A tryptophan, with its broad indole ring, stood out on a helix of Vibrio thymidylate kinase, at the site addressed by a 77-residue minibinder. All structures and binding effects here were predicted by computation, with nothing measured experimentally.

Target sequence: MFIVIEGVDGAGKSEQISRVCSYFASLGFDVEITREPGGTPAAEAIRSVLLDDSFEEVIHSETEMLLFLASRNQHYKNKIKENLQKGKFVVCDRFEPSTYVYQCMNDNSLFSSYNALKKAIGFKCEPDLTFVLDIPYETYEERMISRGKRNRLDPNGKEDFDKIRNRYKEYCWLNPHAICIDGVGTMDEVFERIKNHLDNESRL

Starting binder: MEKYIVELYNARGQVKELEGIEAKFVEEDGKLSLEFPKNTPLASARTAKDLKLIVKDLDGNVVAKFKQEDGELVEVD

Predicted structure:
């Protein structure tokens, strides 16, 4: 079973990944935790380029999209697919929804190009469930104050944040395997909302 | 381009209505297609599996129906 956890930084992804993995382990499943971009040596090298703030140039959205797809293809074929074939569950921090949101928000034709490239390279991967943790800006701001450090993908102010948040909600509306989870509350309360959806999954 | 009302039906059967959608019908090789601005709210429809569209004029009359198929919007009866 392949599960994706999505959302803005500060939405609680790490806390929910830990809880989902513990829950699957309590049911007797072996679980592999992974993340994107990254997860394999070559994919981690691509991650280093994507997250490097030292470049003194504009990094184009199509360049980022291509690098994310390259990283994702290596990660899927060399780690995710291999673990699923061994009968393990895989829980992944970010996947294709992040590309739809962060790279393609200002050009919807770019995500159509992404899907065409997937088809051309024979990349076929559909998560069983995607949980998008949704929080309002005020919750994001409170949680991110303690982190202090930002990268170029982080939102600049409330307006930018709301665009990202709405883009994630649109992804959930368009994609039946993607579930928008209310991320407000304690981490145990948020996990119960996720668990309710997991308990309805016929493969458990 | 003209303005339309577009009803979107997702794979779960949920409905979303978009008003004031700028689009143009283009007929090519006997097939009707829908063209729209690059960053319109409608542009995501090509990426949504099993999405259905009902296009209405501003009086509410159905003028065309489409479904998403392999990254394209294909006219249906």
């Amino acid at each position: 079973m392949f599960i994706v956890i999505e959302g803005v930084d500060g939405a609680g992804k790490s806390e929910q990944i830990s809880r989902v993995c513990s829950y699957f382990a309590s049911l007797g499943f072996d679980v592999e935790i992974t993340r994107e971009p990254g997860g394999t040596p070559a994919a981690e090298a691509i991650r280093s380029v994507l997250l490097d703030d030292s470049f003194e140039e504009v990094i184009h959205s199509e360049t980022e999209m291509l690098l994310f797809l390259a990283s994702r293809n290596q990660h899927y074929k060399n780690k995710i697919k291999e673990n699923l074939q061994k009968g393990k569950f895989v829980v992944c921090d970010r996947f294709e929804p992040s590309t739809y949101v962060y790279q393609c928000m200002n050009d919807n034709s770019l995500f159509s190009s992404y899907n065409a490239l997937k088809k051309a390279i024979g990349f076929k991967c559909e998560p069983d469930l995607t949980f998008v943790l949704d929080i309002p800006y005020e919750t994001y701001e409170e949680r991110m104050i303690s982190r202090g450090k930002r990268n170029r993908l982080d939102p600049n102010g409330k307006e930018d944040f709301d665009k990202i948040r709405n883009r994630y909600k649109e992804y959930c509306w368009l994609n039946p395997h993607a579930i928008c989870i209310d991320g407000v509350g304690t981490m145990d309360e948020v996990f119960e909302r996720i668990k309710n959806h997991l308990d309805n999954e016929s493969r458990l | 381009m003209e303005k339309y009302i577009v009803e979107l039906y997702n794979a779960r059967g949920q409905v979303k209505e978009l008003e004031g959608i700028e689009a143009k019908f283009v007929e090519e090789d006997g097939k009707l297609s829908l063209e729209f601005p690059k960053n319109t709210p409608l542009a995501s429809a090509r990426t949504a599996k099993d999405l259905k569209l009902i296009v209405k004029d501003l009086d509410g009359n159905v003028v065309a129906k489409f479904k998403q198929e392999d990254g394209e919007l294909v006219e249906v009866d």

In the starting model, binder Leu8, Asn10, Lys16 and Leu51 surrounded that tryptophan, target Trp173, while binder Arg12 hydrogen-bonded to the target backbone nearby. The binder's first helix and the loop before it met a second patch, around target Tyr100, Asn108 and Phe111. This binder served as the first working design.

## Variant 1

Together, p.Gln14Met and p.Lys16Ser were predicted to destabilize the complex greatly and were dropped. On the binder's second strand, Lys16 had rested against target Trp173, which Gln14 only grazed. The variant could not be placed reliably, perhaps because serine lacks the long carbon chain that lysine can lay across a ring.

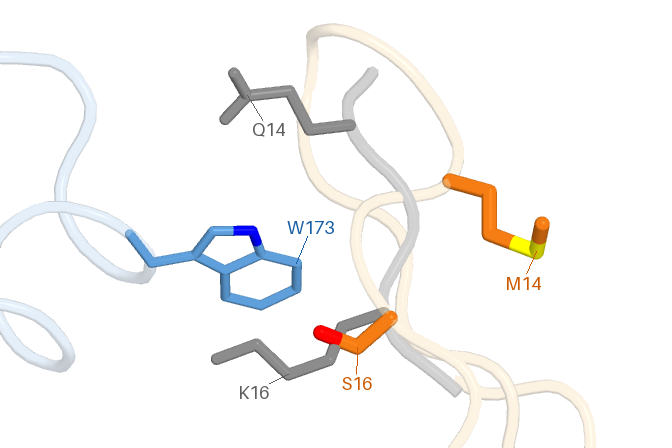
Mutations p.Gln14Met and p.Lys16Ser overlaid on the earlier pose near target Trp173, with old side chains gray, new ones orange and target residues blue. Each close-up shows one of several predicted models, with close polar atoms joined by dashes; a bond that most other predictions lack is treated as absent in the text.

## Variant 2

Predicted binding improved with p.Ser44Pro and p.Thr47Glu, and both entered the working design. In the binder's first helix, Pro44 replaced serine's hydrogen bonds to target Tyr100 and Asn108 with packing, while the longer Glu47 kept target Phe111 and also reached Asn115. Target Asn108 gained a backbone hydrogen bond from binder Asn39 but lost packing with binder Ala43. Proline may have steadied the start of the helix, though either mutation could account for the gain.

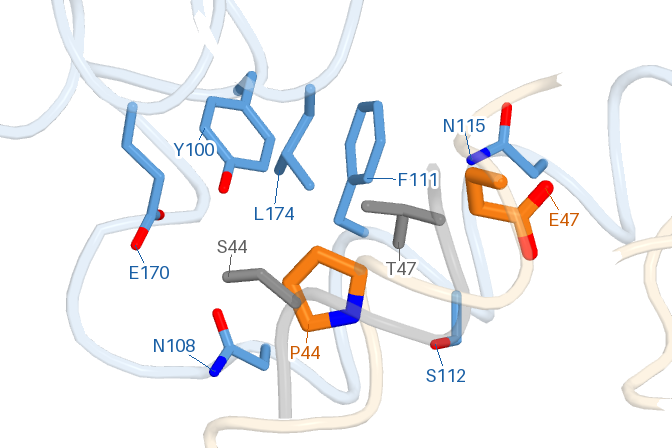
Mutations p.Ser44Pro and p.Thr47Glu near target Tyr100, Asn108, Phe111 and Asn115.

## Variant 3

The pair p.Arg12Leu and p.Gln14Ile was computed to be highly unfavorable. From its loop, binder Arg12 had hydrogen-bonded to the backbone of target Cys172, Pro176 and Ala178, and binder Gln14 had lain against target Trp173. No dependable pose emerged, possibly because leucine's side chain cannot donate hydrogen bonds.

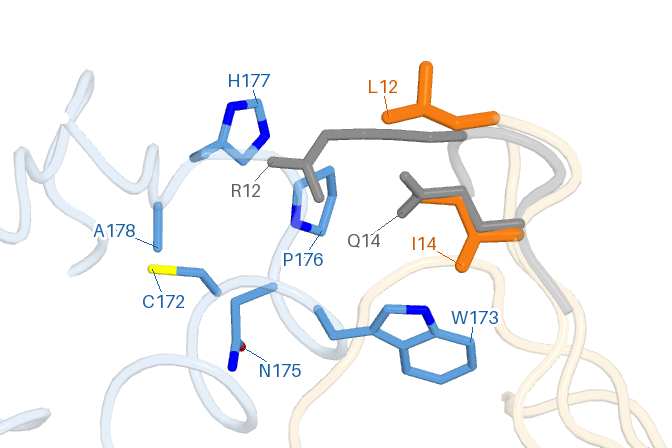
Mutations p.Arg12Leu and p.Gln14Ile overlaid on the earlier pose beside target Cys172, Trp173, Pro176 and Ala178.

## Variant 4

With p.Ala11Pro and p.Ala43Val, predicted binding was sharply reduced. Binder Ala11 had sat against target Pro176, while binder Ala43 skimmed target Asn108 and Ser112. Proline might have distorted the loop, or branched valine might have suited the helix poorly, but the modelled arrangement was too uncertain to tell.

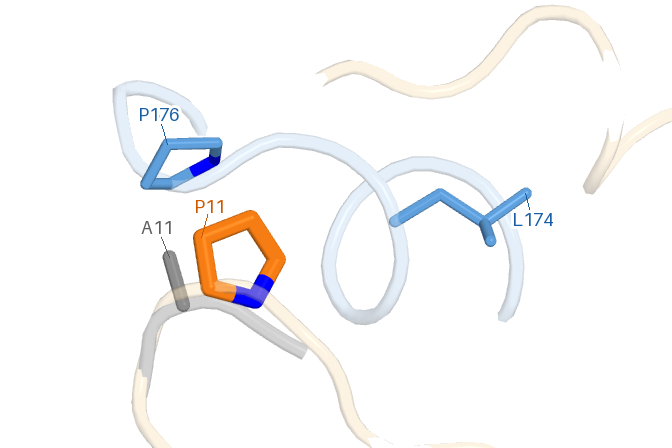
Mutation p.Ala11Pro with target Leu174 and Pro176.

## Variant 5

Combining p.Ala43Val with p.Leu51Gly was predicted to destabilize the complex severely. Glycine removed the binder loop side chain that had covered part of target Trp173, and the binder's position became uncertain. Lost hydrophobic contact was a plausible cause, as was the valine shared with the previous variant.

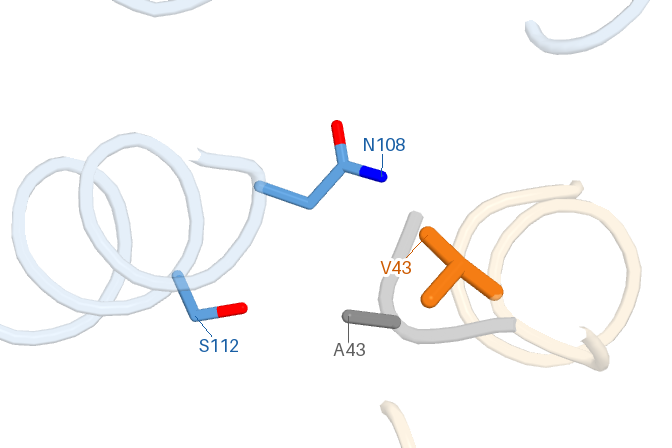
Mutation p.Ala43Val with target Asn108 and Ser112.

## Variant 6

Mutations p.Ala11Lys and p.Arg12Gly were computed to be very unfavorable. Both original binder residues had leaned on target Pro176, and no convincing complex was modelled without them. Glycine could not replace arginine's side-chain hydrogen bonds, and lysine may have been too large for alanine's place.

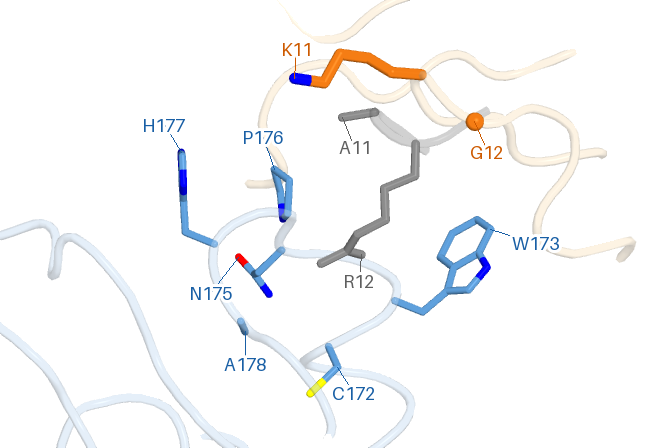
Mutations p.Ala11Lys and p.Arg12Gly overlaid on the earlier pose near target Cys172, Pro176 and Ala178.

## Variant 7

Predicted binding was reduced by p.Lys38Pro and p.Glu47Asp. In the binder loop, Pro38 gave up lysine's contact with target Ser109. The shorter binder Asp47 hydrogen-bonded to target Asn115 but no longer packed against it or Phe111, suggesting that the new bond did not repay the lost contacts.

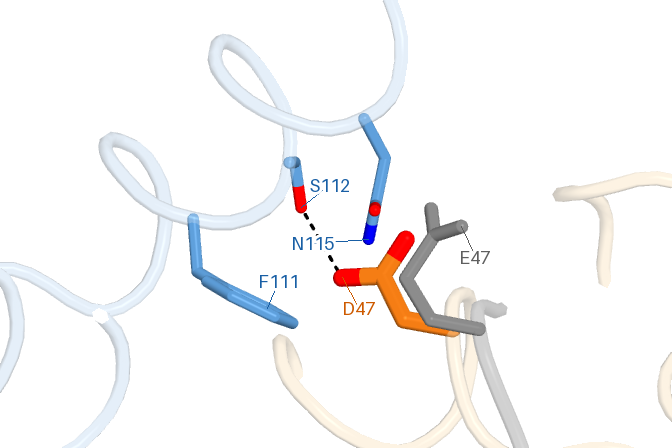
Mutation p.Glu47Asp beside target Phe111, Ser112 and Asn115.

## Variant 8

The combination of p.Arg12Lys and p.Lys16Phe greatly reduced predicted binding, leaving no trustworthy pose. Binder Lys12 retained the positive charge but lacked arginine's branched array of donors for the target backbone. Binder Phe16 put a rigid ring where a flexible chain had met target Trp173. Either could have been responsible.

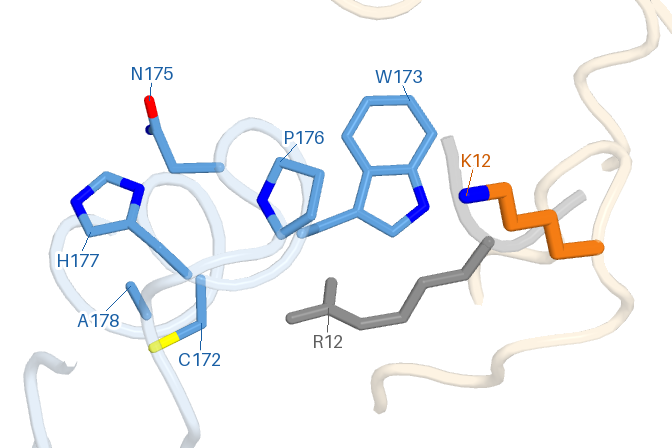
Mutation p.Arg12Lys near target Cys172, Pro176 and Ala178.

## Variant 9

Introducing p.Tyr9Glu and p.Gln14Glu was computed to be favorable, and both were carried forward. As before, binder strand position 9 only brushed target Trp173 and position 14 lay against it. Binder Arg12 lost its packing with target Pro176 and its bond to Ala178. These contacts did not explain the gain.

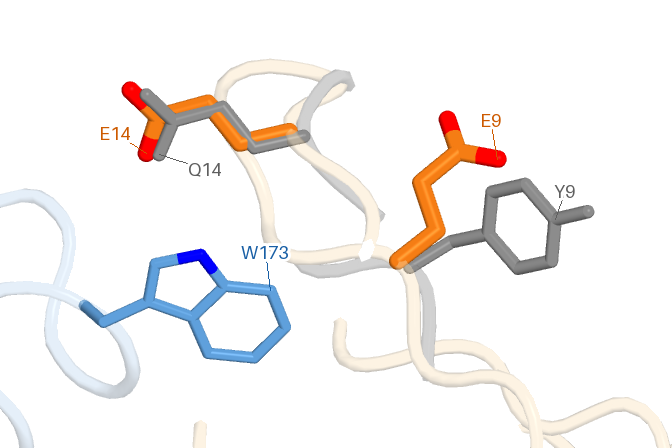
Mutations p.Tyr9Glu and p.Gln14Glu with target Trp173.

## Variant 10

Together, p.Asn39Leu and p.Pro44Ile were predicted to destabilize the complex. Binder Leu39 lost asparagine's hydrogen bond to the target Asn108 backbone and most of its contact with Asp107. Binder Ile44 kept target Tyr100 but exchanged Asn108 for Phe111. Leucine may have suited this polar loop poorly, though its effect was not isolated.

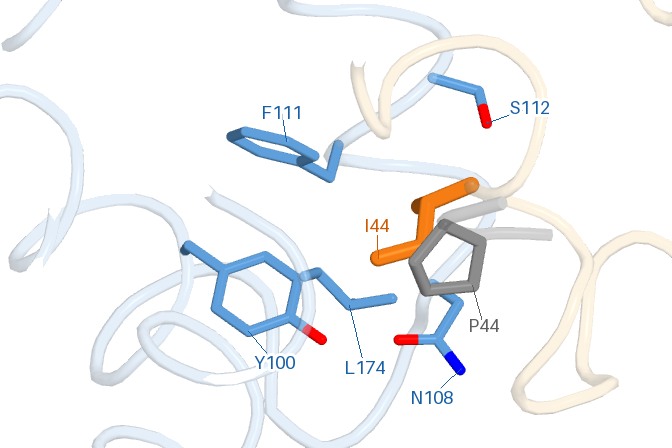
Mutation p.Pro44Ile among target Tyr100, Asn108 and Phe111.

## Variant 11

With p.Asn39Asp and p.Thr40Ser, predicted binding improved greatly, giving a new working design. Binder Asp39 made only light contact with target Asp107, Asn108 and Ser109, and binder Ser40 preserved a backbone hydrogen bond to Asn108. Elsewhere, binder Pro44 gained packing with target Phe111, and binder Arg12 bonded to the backbone of target Asn175. The altered loop may have let the whole binder settle better.

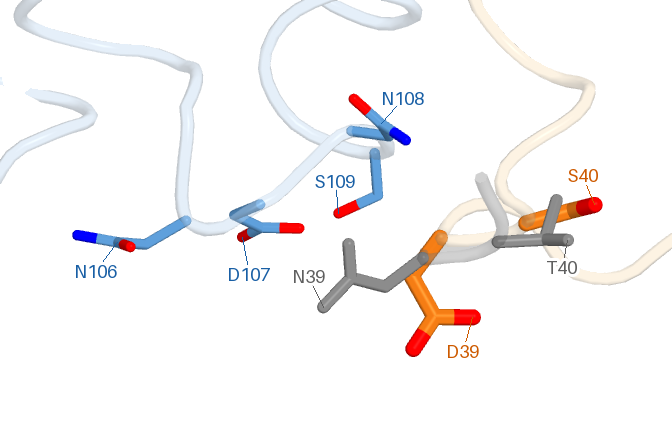
Mutations p.Asn39Asp and p.Thr40Ser beside target Asn106, Asp107, Asn108 and Ser109.

## Variant 12

The pair p.Glu14Trp and p.Lys16Ile was computed to be strongly unfavorable. Binder Glu14 and Lys16 had both rested on target Trp173, and their replacements yielded no reliable placement. Bulky or branched groups may have fitted the indole less well than flexible chains with charged tips.

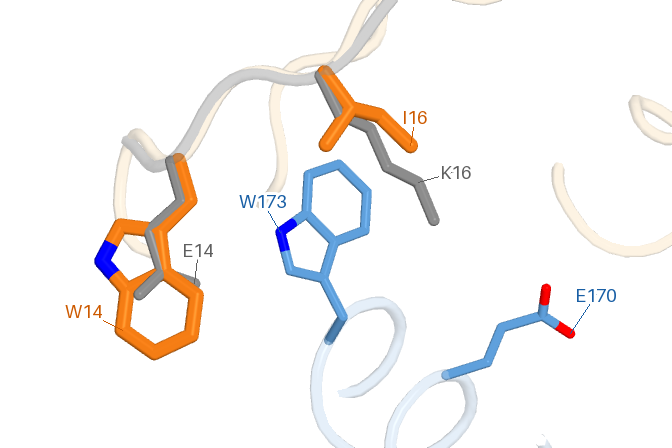
Mutations p.Glu14Trp and p.Lys16Ile overlaid on the earlier pose near target Glu170 and Trp173.

## Variant 13

Predicted binding was steeply reduced by p.Glu14Met and p.Lys16Leu, and the pose was again unresolved. Even these more flexible hydrophobic residues did not substitute beside target Trp173, hinting that charge or polarity mattered at one or both binder positions.

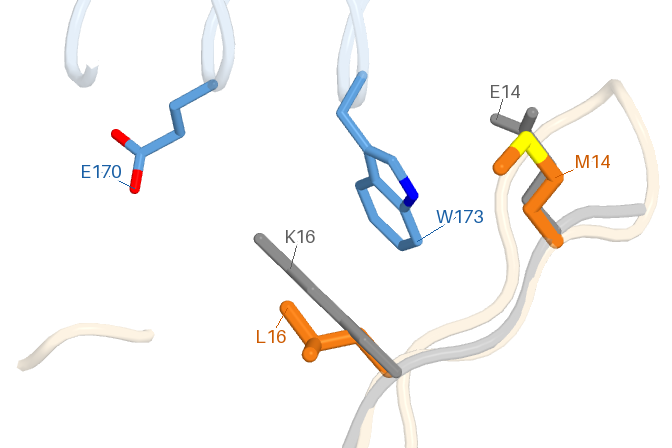
Mutations p.Glu14Met and p.Lys16Leu overlaid on the earlier pose near target Glu170 and Trp173.

## Variant 14

Mutations p.Val15Leu and p.Pro44Ile were computed to be unfavorable. Binder position 15 stayed at the fringe of target Trp173, and binder Ile44 retained proline's target partners, Tyr100, Asn108 and Phe111. Binder Asp39 and Glu47 gained hydrogen bonds, while Arg12 lost its bond to target Asn175. The contacts gave no clear explanation, but both Ile44 variants were consistent with a benefit from proline's rigidity.

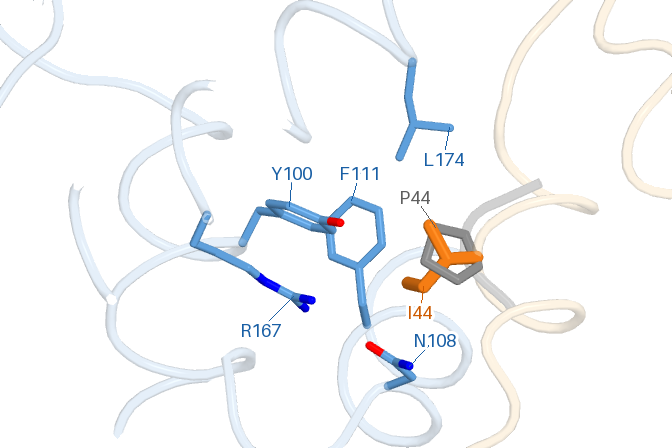
Mutation p.Pro44Ile with target Tyr100, Asn108 and Phe111.

## Variant 15

Pairing p.Arg12Lys with p.Leu51Val reduced predicted binding. Binder Lys12 touched target Pro176 but made none of arginine's bonds to the backbone of Cys172, Asn175 and Pro176. The shorter binder Val51 lost target Trp173 and scarcely reached Leu174, and binder Pro44 drew away from target Phe111. Lost hydrogen bonds and lost packing probably both contributed.

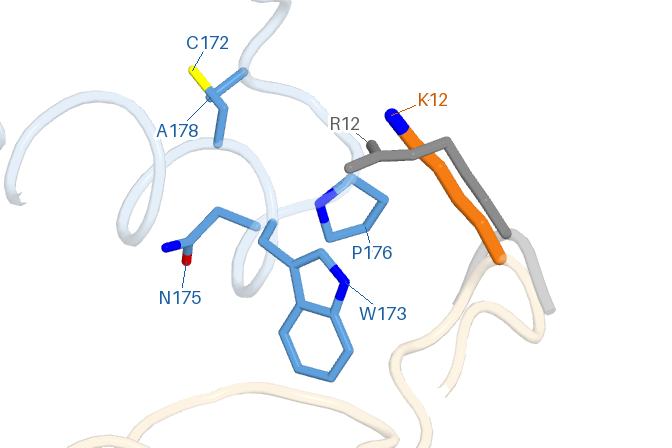
Mutation p.Arg12Lys beside target Cys172, Asn175 and Pro176.

## Variant 16

After p.Asp39Asn and p.Leu73Phe, predicted binding was essentially unchanged, so the working design stayed. Binder position 39 still skimmed the target loop, and position 73, on the sixth strand, made no lasting target contact. Binder Ala43 gained packing with target Asn108 and binder Lys49 a salt bridge to target Glu126, while binder Pro44 lost target Phe111. The tolerated return to asparagine hinted that Ser40 mattered more in variant 11.

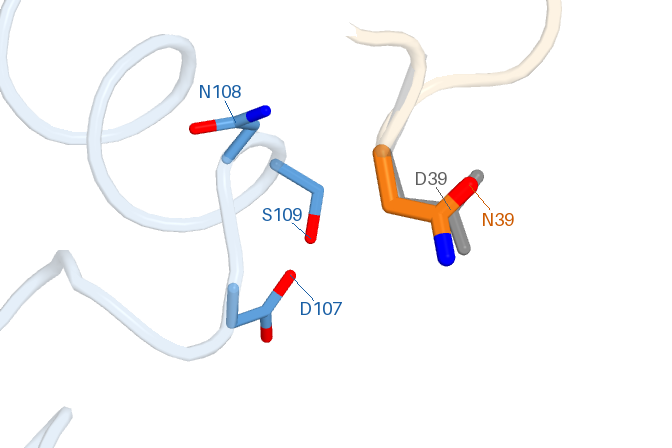
Mutation p.Asp39Asn near target Asp107, Asn108 and Ser109.

## Variant 17

Together, p.Arg12Phe and p.Glu47Thr were predicted to destabilize the complex greatly. Binder Phe12 lay against target Pro176 without arginine's hydrogen bonds, whereas binder Thr47 still met target Phe111 and Asn115. That made arginine's loss the likelier cause, apparently outweighing new contacts from binder Glu14, Ala43 and Lys49.

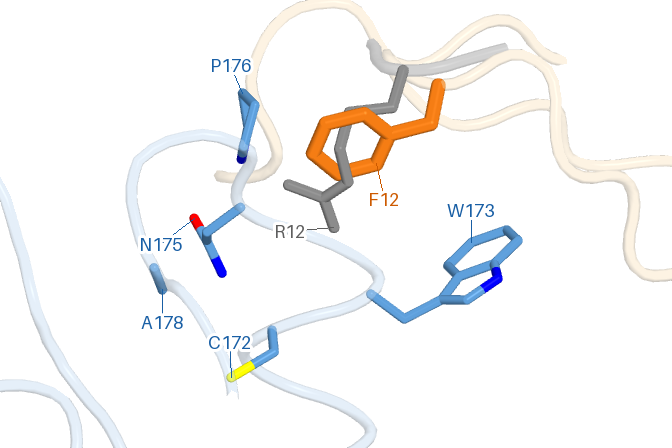
Mutation p.Arg12Phe beside target Cys172, Asn175 and Pro176.

## What the predictions favored

Variant 11 was the best design overall, with a confidently modelled interface and much better predicted binding than the start. It carried p.Tyr9Glu, p.Gln14Glu, p.Asn39Asp, p.Thr40Ser, p.Ser44Pro and p.Thr47Glu.

Final binder: MEKYIVELENARGEVKELEGIEAKFVEEDGKLSLEFPKDSPLAPAREAKDLKLIVKDLDGNVVAKFKQEDGELVEVD

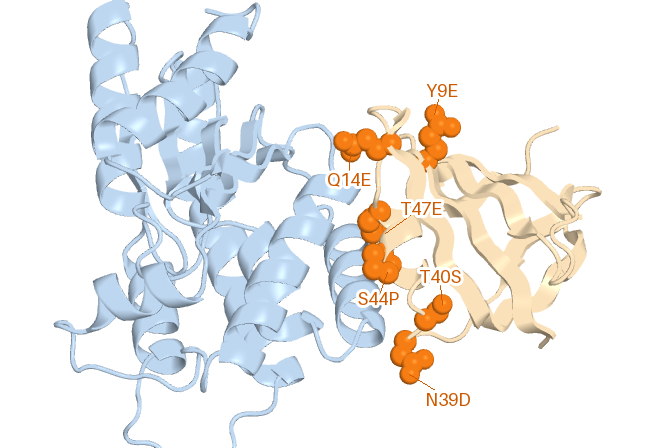
The final complex, with the target pale blue, the binder pale orange and side chains that differ from the start as orange spheres.

Around target Trp173, the predictions favored a mixed binder surface: hydrophobic Leu8 and Leu51, hydrogen-bonding Asn10, and long, charged Glu14 and Lys16. Next to it, they favored a small binder Ala11 against target Pro176, with binder Arg12 donating hydrogen bonds to the target backbone.

At the second patch, they favored compact binder Pro44 against target Tyr100, Asn108 and Phe111, and binder Glu47 spanning target Phe111 and Asn115. The preferred binder loop was polar, with Lys38, Asp39 or Asn39, and Ser40.

The predictions disfavored variants that replaced binder Arg12 or Lys16, made positions 14 or 39 hydrophobic, shortened Leu51, enlarged Ala11 or Ala43, or put isoleucine at 44. Because mutations came in pairs, each single-position preference remained an inference.